# Substitutions in a minibinder directed at a phosphopantetheine attachment site

The binder covered a mostly helical face of its target, the phosphopantetheine attachment site from Noviherbaspirillum humi. This surface offered exposed methionine, valine and leucine side chains, bordered by loops and acidic residues.

Target sequence: MTTTADLDPGLLAQVGTLLVHVLGLQKDECALRAETPLLHHLPQLDSMGVMQLLTALEEQFGIAVDDSDISSATFETLGSLTAYVAAARQA

Starting binder, 94 residues: SRARLRLDENRVLAFEASDGSVFRFDPADWARLRSPDLTEEEVERLFRKYIAMPNLTEEQLRFLRRFFLALFIGRGPDGRPYVPDEESARRLLQ

All structures and outcomes described here were computed, and none was measured in an experiment. A script chose the substitutions, all in the binder, and each variant was compared with its parent, the best design up to that point.

## 1. A70H and S88M

Binder A70, in helix 3, lay against target S47, V50 and M51, while S88, in helix 4, touched target M48. The A70H/S88M variant was predicted to engage the target far less strongly than the parent, and was dropped. It could not be placed reliably. Histidine may have been too bulky for the alanine's site, although S88M could also have contributed.

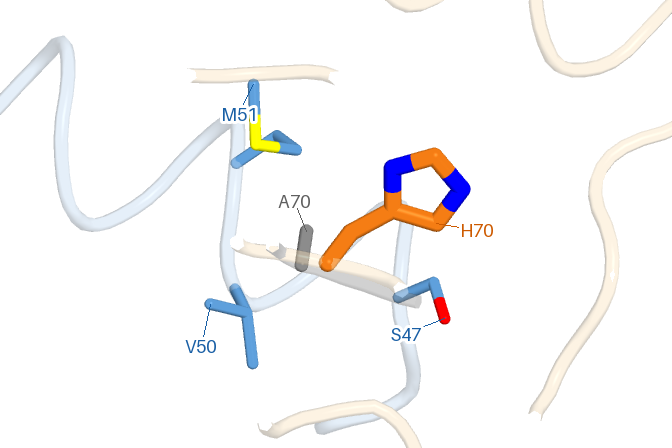
A70H near target S47, V50 and M51, with the old side chain gray, the new one orange and target residues blue. These views use one predicted model apiece and draw its polar contacts as dashes; the description keeps to bonds found in a majority of the models.

## 2. F67I

The ring of binder F67, in helix 3, rested on target M51. F67I counted as a loss for predicted binding and was rejected. Its binding geometry was uncertain. Aromatic rings pair well with methionine, and the shorter, branched isoleucine probably could not reproduce that fit.

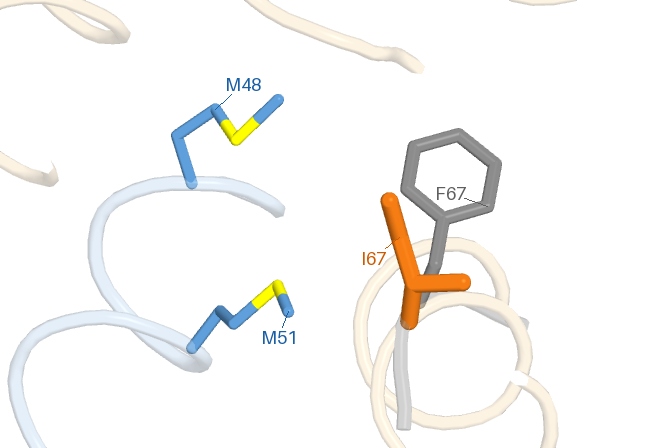
F67I with target M48 and M51.

## 3. G74A

Binder G74, in helix 3, had no persistent contact with the target. Modelled in complex, the G74A variant appeared to be a stronger binder, and it became the parent. The added methyl group met target D46 and S47. It probably filled a small gap, and alanine also tends to stabilize a helix relative to glycine.

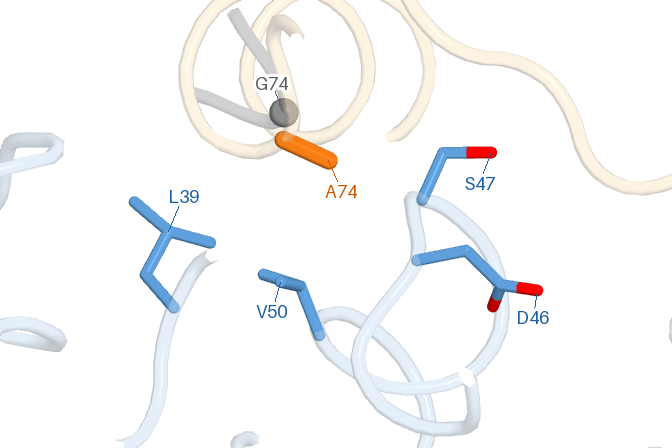
G74A with target L39, D46, S47 and V50.

## 4. F63V and L71A

In binder helix 3, F63 contacted target M51 and L71 grazed target S47. The affinity of the F63V/L71A variant was estimated to be far below the parent's, and it was discarded. No dependable complex emerged. Both substitutions removed hydrophobic bulk, which may have weakened the interface or the helix's support within the binder.

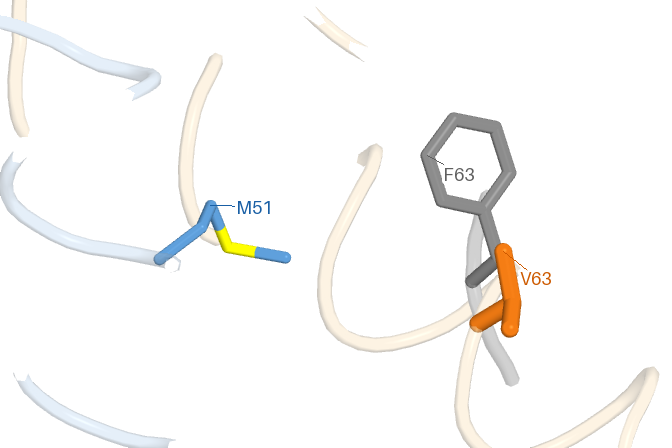
F63V with target M51.

## 5. I73A and P84F

Binder I73, in helix 3, nestled among target V50, I70, S71, S72 and F75, and loop residue P84 touched target D46 and M48. For I73A with P84F, the computed verdict was much weaker binding, so the parent stayed. The variant's position on the target was unresolved. Alanine presumably left the I73 site underfilled, but the phenylalanine's effect could not be separated.

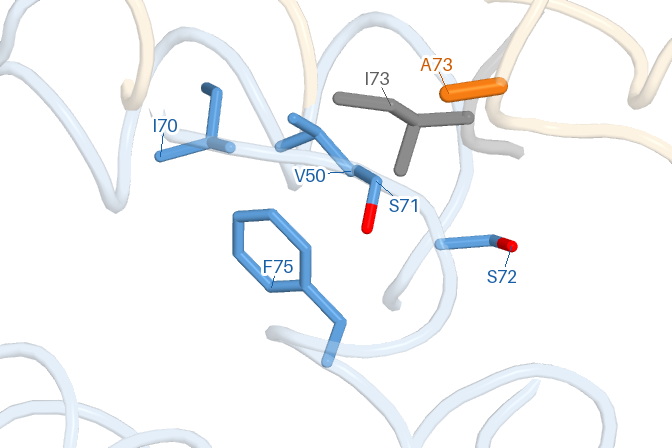
I73A, overlaid on the parent's pose, with target V50, I70, S71, S72 and F75.

## 6. R66P, F67I and A70Y

Binder R66 formed salt bridges with target E58 and D67 and a hydrogen bond to the backbone of target V65. Along the same helix, F67 contacted target M48 and M51, and A70 contacted target S47 and V50. Modelling suggested that R66P, F67I and A70Y together greatly loosened binding, and none was kept. No credible arrangement was found. Proline removes the charge and disrupts helices, tyrosine could crowd position 70, and F67I had already fared poorly alone.

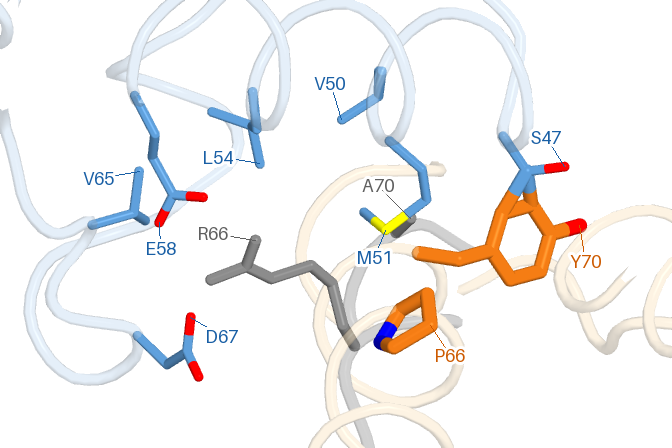
R66P and A70Y with target S47, V50, M51, L54, E58, V65 and D67.

## 7. A70R and L92F

Binder A70 sat against target S47 and V50. L92, in helix 4, touched target M48 and hydrogen-bonded through its backbone to target Q52. The A70R/L92F variant was expected to bind far more weakly than the parent and was set aside. It had no well-defined pose. Like histidine and tyrosine, arginine may have lacked room at position 70, though none of them was tested alone.

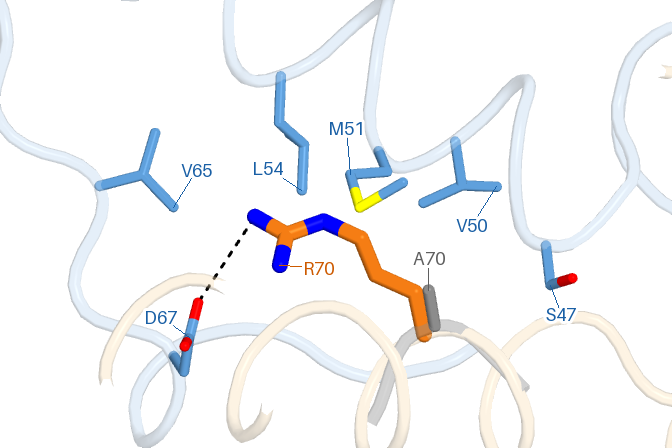
A70R with target S47, V50, M51, L54, V65 and D67.

## 8. L5M and Y82P

Binder L5, in strand 1, touched target M51, and loop residue Y82 lay against target D46. L5M with Y82P was a gain for predicted binding, and both were carried forward. M5 reached target Q52 as well as M51, whereas P82 made no lasting contact. The methionine's flexible reach or a stiffer loop could have been responsible.

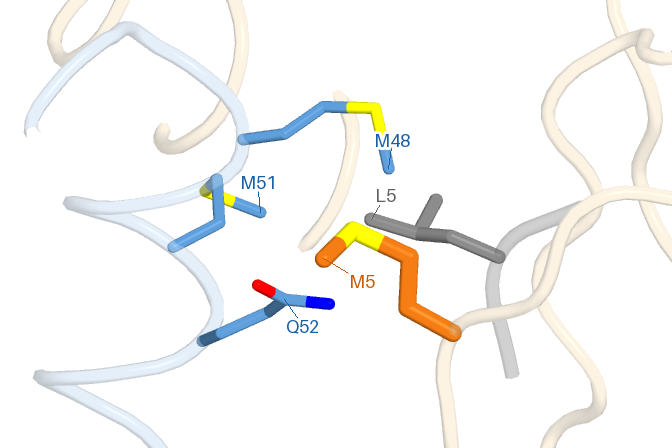
L5M with target M48, M51 and Q52.

## 9. L71I and G76L

Binder L71 contacted target S47, and loop residue G76 only brushed target H40. In the modelled complex, the L71I/G76L variant seemed the stronger binder, and it replaced the parent. I71 still touched target S47, while L76 had no consistent partner. Elsewhere, binder R65 gained a salt bridge to target D67, R66 reached target I70, and the I73 backbone bonded to target H40. The benefit may therefore have been indirect.

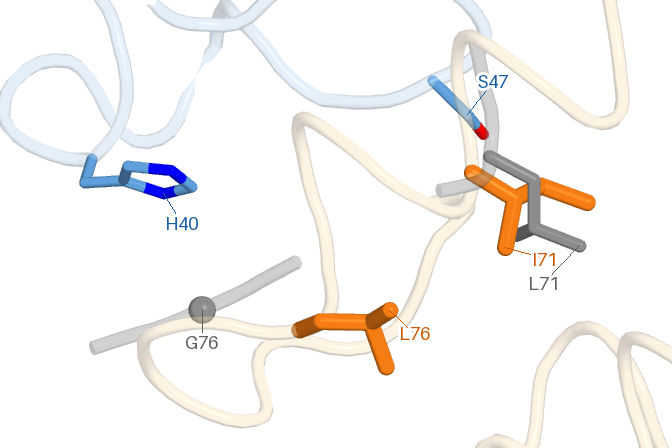
L71I and G76L with target H40 and S47.

## 10. L69K, P84M and D85T

Binder L69, in helix 3, lay against target D67 and I70, while loop residues P84 and D85 had no stable target contacts in this parent. The L69K/P84M/D85T variant had a higher estimated affinity and became the parent.

K69 still touched target I70 and hydrogen-bonded to the backbones of target D67 and I70. M84 met target M48, and T85 bonded to target D46 through both side chain and backbone. The pose shifted, exchanging the contacts gained in variant 9 for others, including binder R66 against target L54. Removing a negative charge near target D46 plausibly helped, but no substitution could be credited individually.

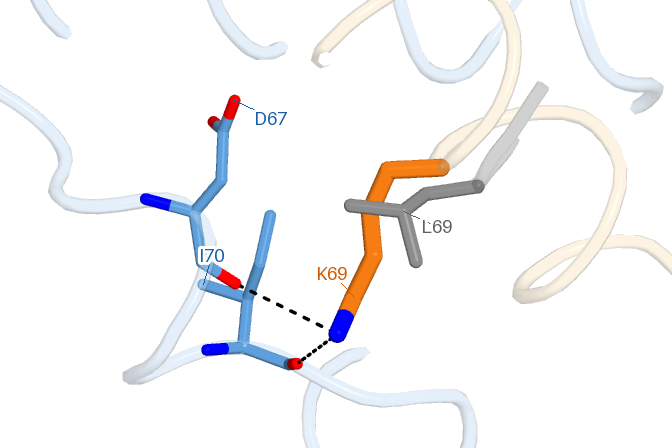
L69K with target D67 and I70.

## 11. L64I and I73A

In binder helix 3, L64 had no regular target contact. I73 touched target V50, I70, S71 and F75, and its backbone bonded to target S72. The prediction for L64I with I73A was weakened binding, and neither was retained. I64 remained out of contact, and A73 kept only target I70 and S71. As in variant 5, lost hydrophobic packing at position 73 was a likely cause.

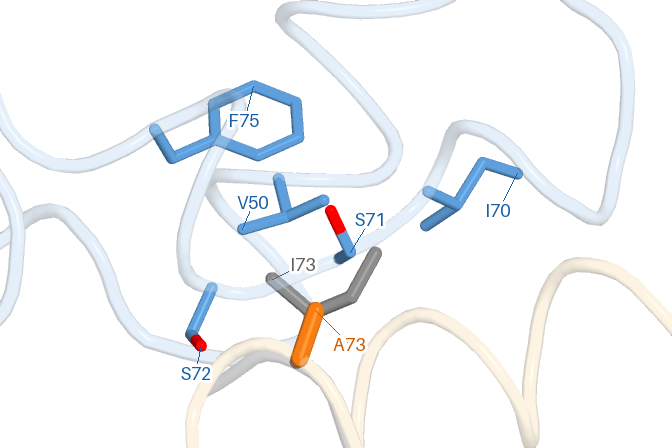
I73A with target V50, I70, S71, S72 and F75.

## 12. R2K and F63L

Binder loop residue R2 formed a salt bridge with target E59, and F63 rested on target M51. The model suggested that R2K with F63L left binding about the same, so the parent was kept. K2 lost the salt bridge and L63 only skimmed target M51, while binder F67 gained target M48 and M5 lost it. Neither the salt bridge nor the ring at position 63 seemed essential.

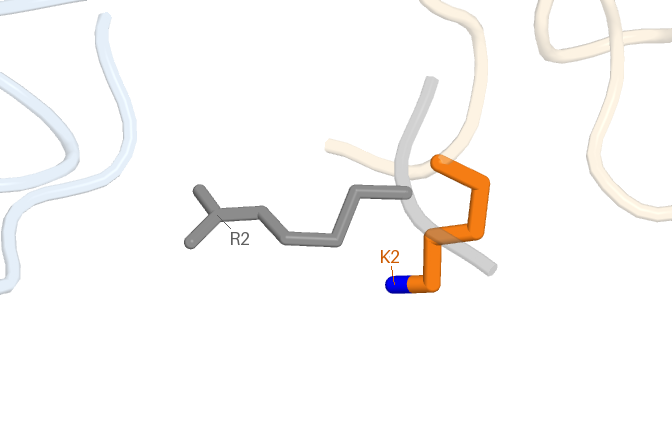
R2K, with the parent overlaid on the variant's pose and no target residue near enough to draw.

## 13. F67H and P82K

Binder F67 contacted target M51, and P82 lightly touched target S47. The F67H/P82K variant was predicted to engage the target much less strongly and was rejected. H67 still met target M51, but K82 had no settled contact. The pose moved, and despite new contacts elsewhere, binder I73 lost target V50, S72 and F75. A more polar ring or a looser loop may have unseated helix 3.

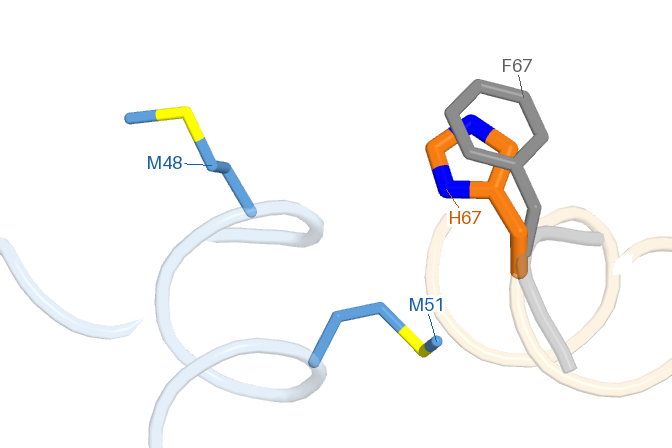
F67H with target M48 and M51.

## 14. L38F, R75K and E87A

Binder loop residue L38 had no sustained target contact, and E87, in helix 4, grazed target Q44. Loop residue R75 hydrogen-bonded to target S72 and, through its backbone, to target H40. The combination of L38F, R75K and E87A was a setback for predicted binding and was dropped. F38 and A87 made no steady contacts. K75 kept the bond to target H40 but lost that to S72, a possible cause.

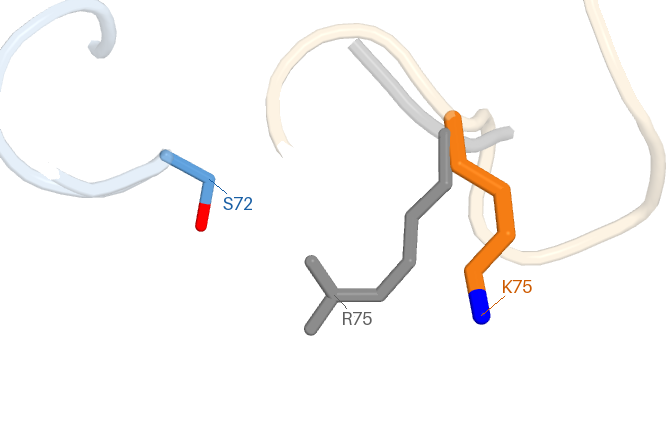
R75K with target S72.

## 15. F63M, A74R and P77Y

Binder F63 touched target M51, A74 touched target D46 and S47, and loop residue P77 touched target H40. As modelled, the F63M/A74R/P77Y variant appeared a far weaker binder, and the parent stood. M63 retained target M51, R74 bonded to the backbones of target L39 and L45, and Y77 met target L39, H40 and S72. However, binder A70 lost target M51, and I73 lost target V50 and S72. The larger side chains may have pried helix 3 from its seat.

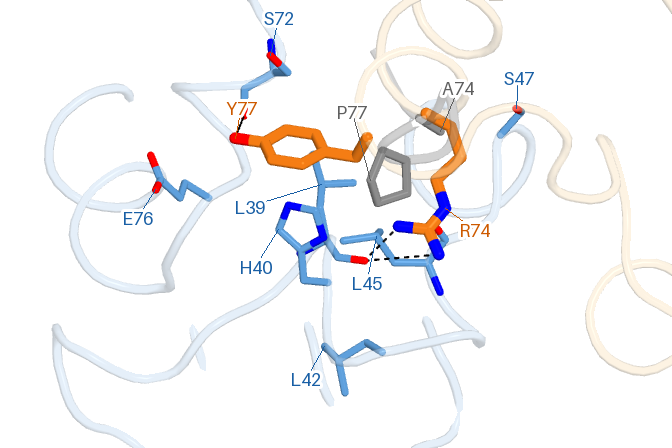
A74R and P77Y with target L39, H40, L42, L45, S47, S72 and E76.

## 16. R75K

Binder R75, hydrogen-bonded to target H40 and S72, was here replaced alone. The affinity of the R75K variant was estimated to be lower than the parent's, and arginine was retained. Again the backbone bond to target H40 survived and the bond to S72 disappeared. Lysine preserves the charge, so arginine's reach and hydrogen-bonding geometry probably mattered. This substitution could also account for variant 14.

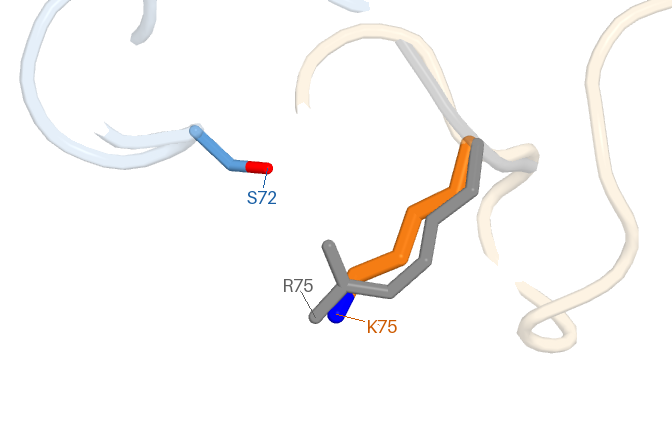
R75K beside target S72.

## 17. F67L and I73Y

Binder F67 lay on target M51, and I73 occupied its site among target V50, I70, S71, S72 and F75. For F67L with I73Y, the computed result was greatly weakened binding, and both were discarded. L67 still contacted target M51. Y73 kept target I70 and S71 and gained a backbone bond to target H40, but lost V50, S72 and F75. Tyrosine seemed a poor fit, although losing the F67 ring may also have hurt.

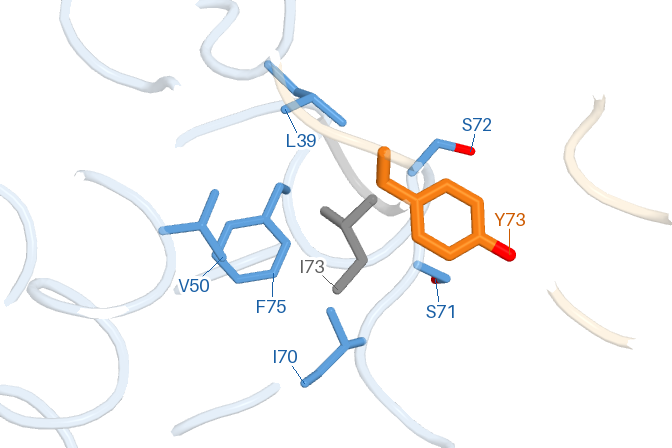
I73Y with target L39, V50, I70, S71, S72 and F75.

## 18. L61R and E87A

Binder L61, in helix 3, had no persistent target contact, and E87 brushed target Q44. The modelled complex suggested that L61R with E87A tightened binding, and both were adopted. Their own contacts were essentially unchanged and did not explain the result. Elsewhere, binder A74 and L76 gained contact with target H40, and P81 with target D46, while the binder's R2, A70 and R75 lost target E59, S47 and H40, respectively. A more positive binder may have suited the acidic target.

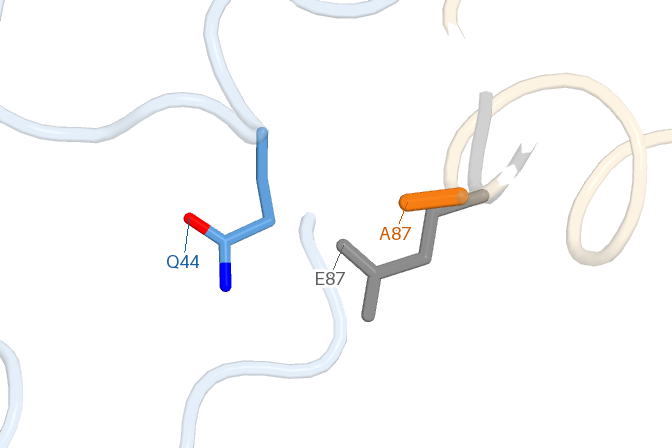
E87A with target Q44.

## The best design and what the target favored

Variant 18 was the best design overall, with a confidently modelled interface and far better predicted binding than the starting binder. It carried L5M, L61R, L69K, L71I, A74 in place of glycine (G74A), G76L, Y82P, P84M, D85T and E87A.

Final sequence: SRARMRLDENRVLAFEASDGSVFRFDPADWARLRSPDLTEEEVERLFRKYIAMPNLTEEQRRFLRRFFKAIFIARLPDGRPPVMTEASARRLLQ

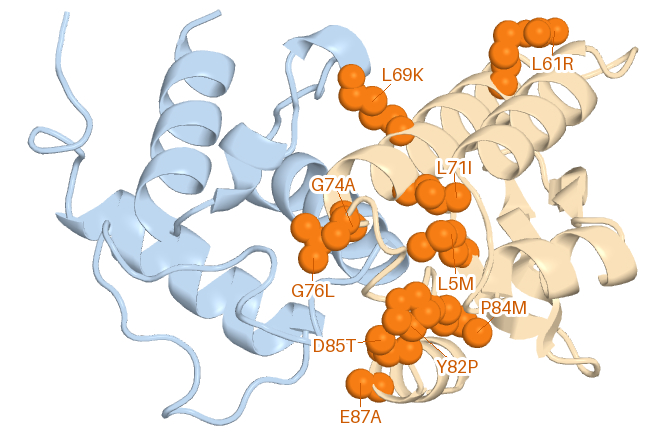
The final complex, with the target pale blue, the binder pale orange and side chains that differ from the start as orange spheres.

The predictions favored hydrophobic cover for target M48 and M51, supplied by binder M5, L13, F63, F67, M84 and L92. Phenylalanine was preferred at binder position 67, whereas 63 appeared to tolerate leucine. Helix 3 fitted best with alanine at 70 and 74, close to target D46, S47, V50 and M51, and with isoleucine at 73, reaching target V50 and F75.

Around this center, the predictions favored polar partners: binder R66 for target E58 and D67, K69 for the target backbone at D67 and I70, and T85 and S88 for target D46. Binder V83 paired backbone to backbone with target S47 and M48, and R91 bonded to target Q52. Arginine outperformed lysine at binder position 75, although its bonds were not evident in the final interface.

Features to avoid, on these predictions, were bulky residues at binder positions 70 and 74, alanine or tyrosine at 73, proline at 66, and replacement of F67 or R75. Only G74A, F67I and R75K were tested alone, so the other preferences remained inferences from combined substitutions or modelled contacts.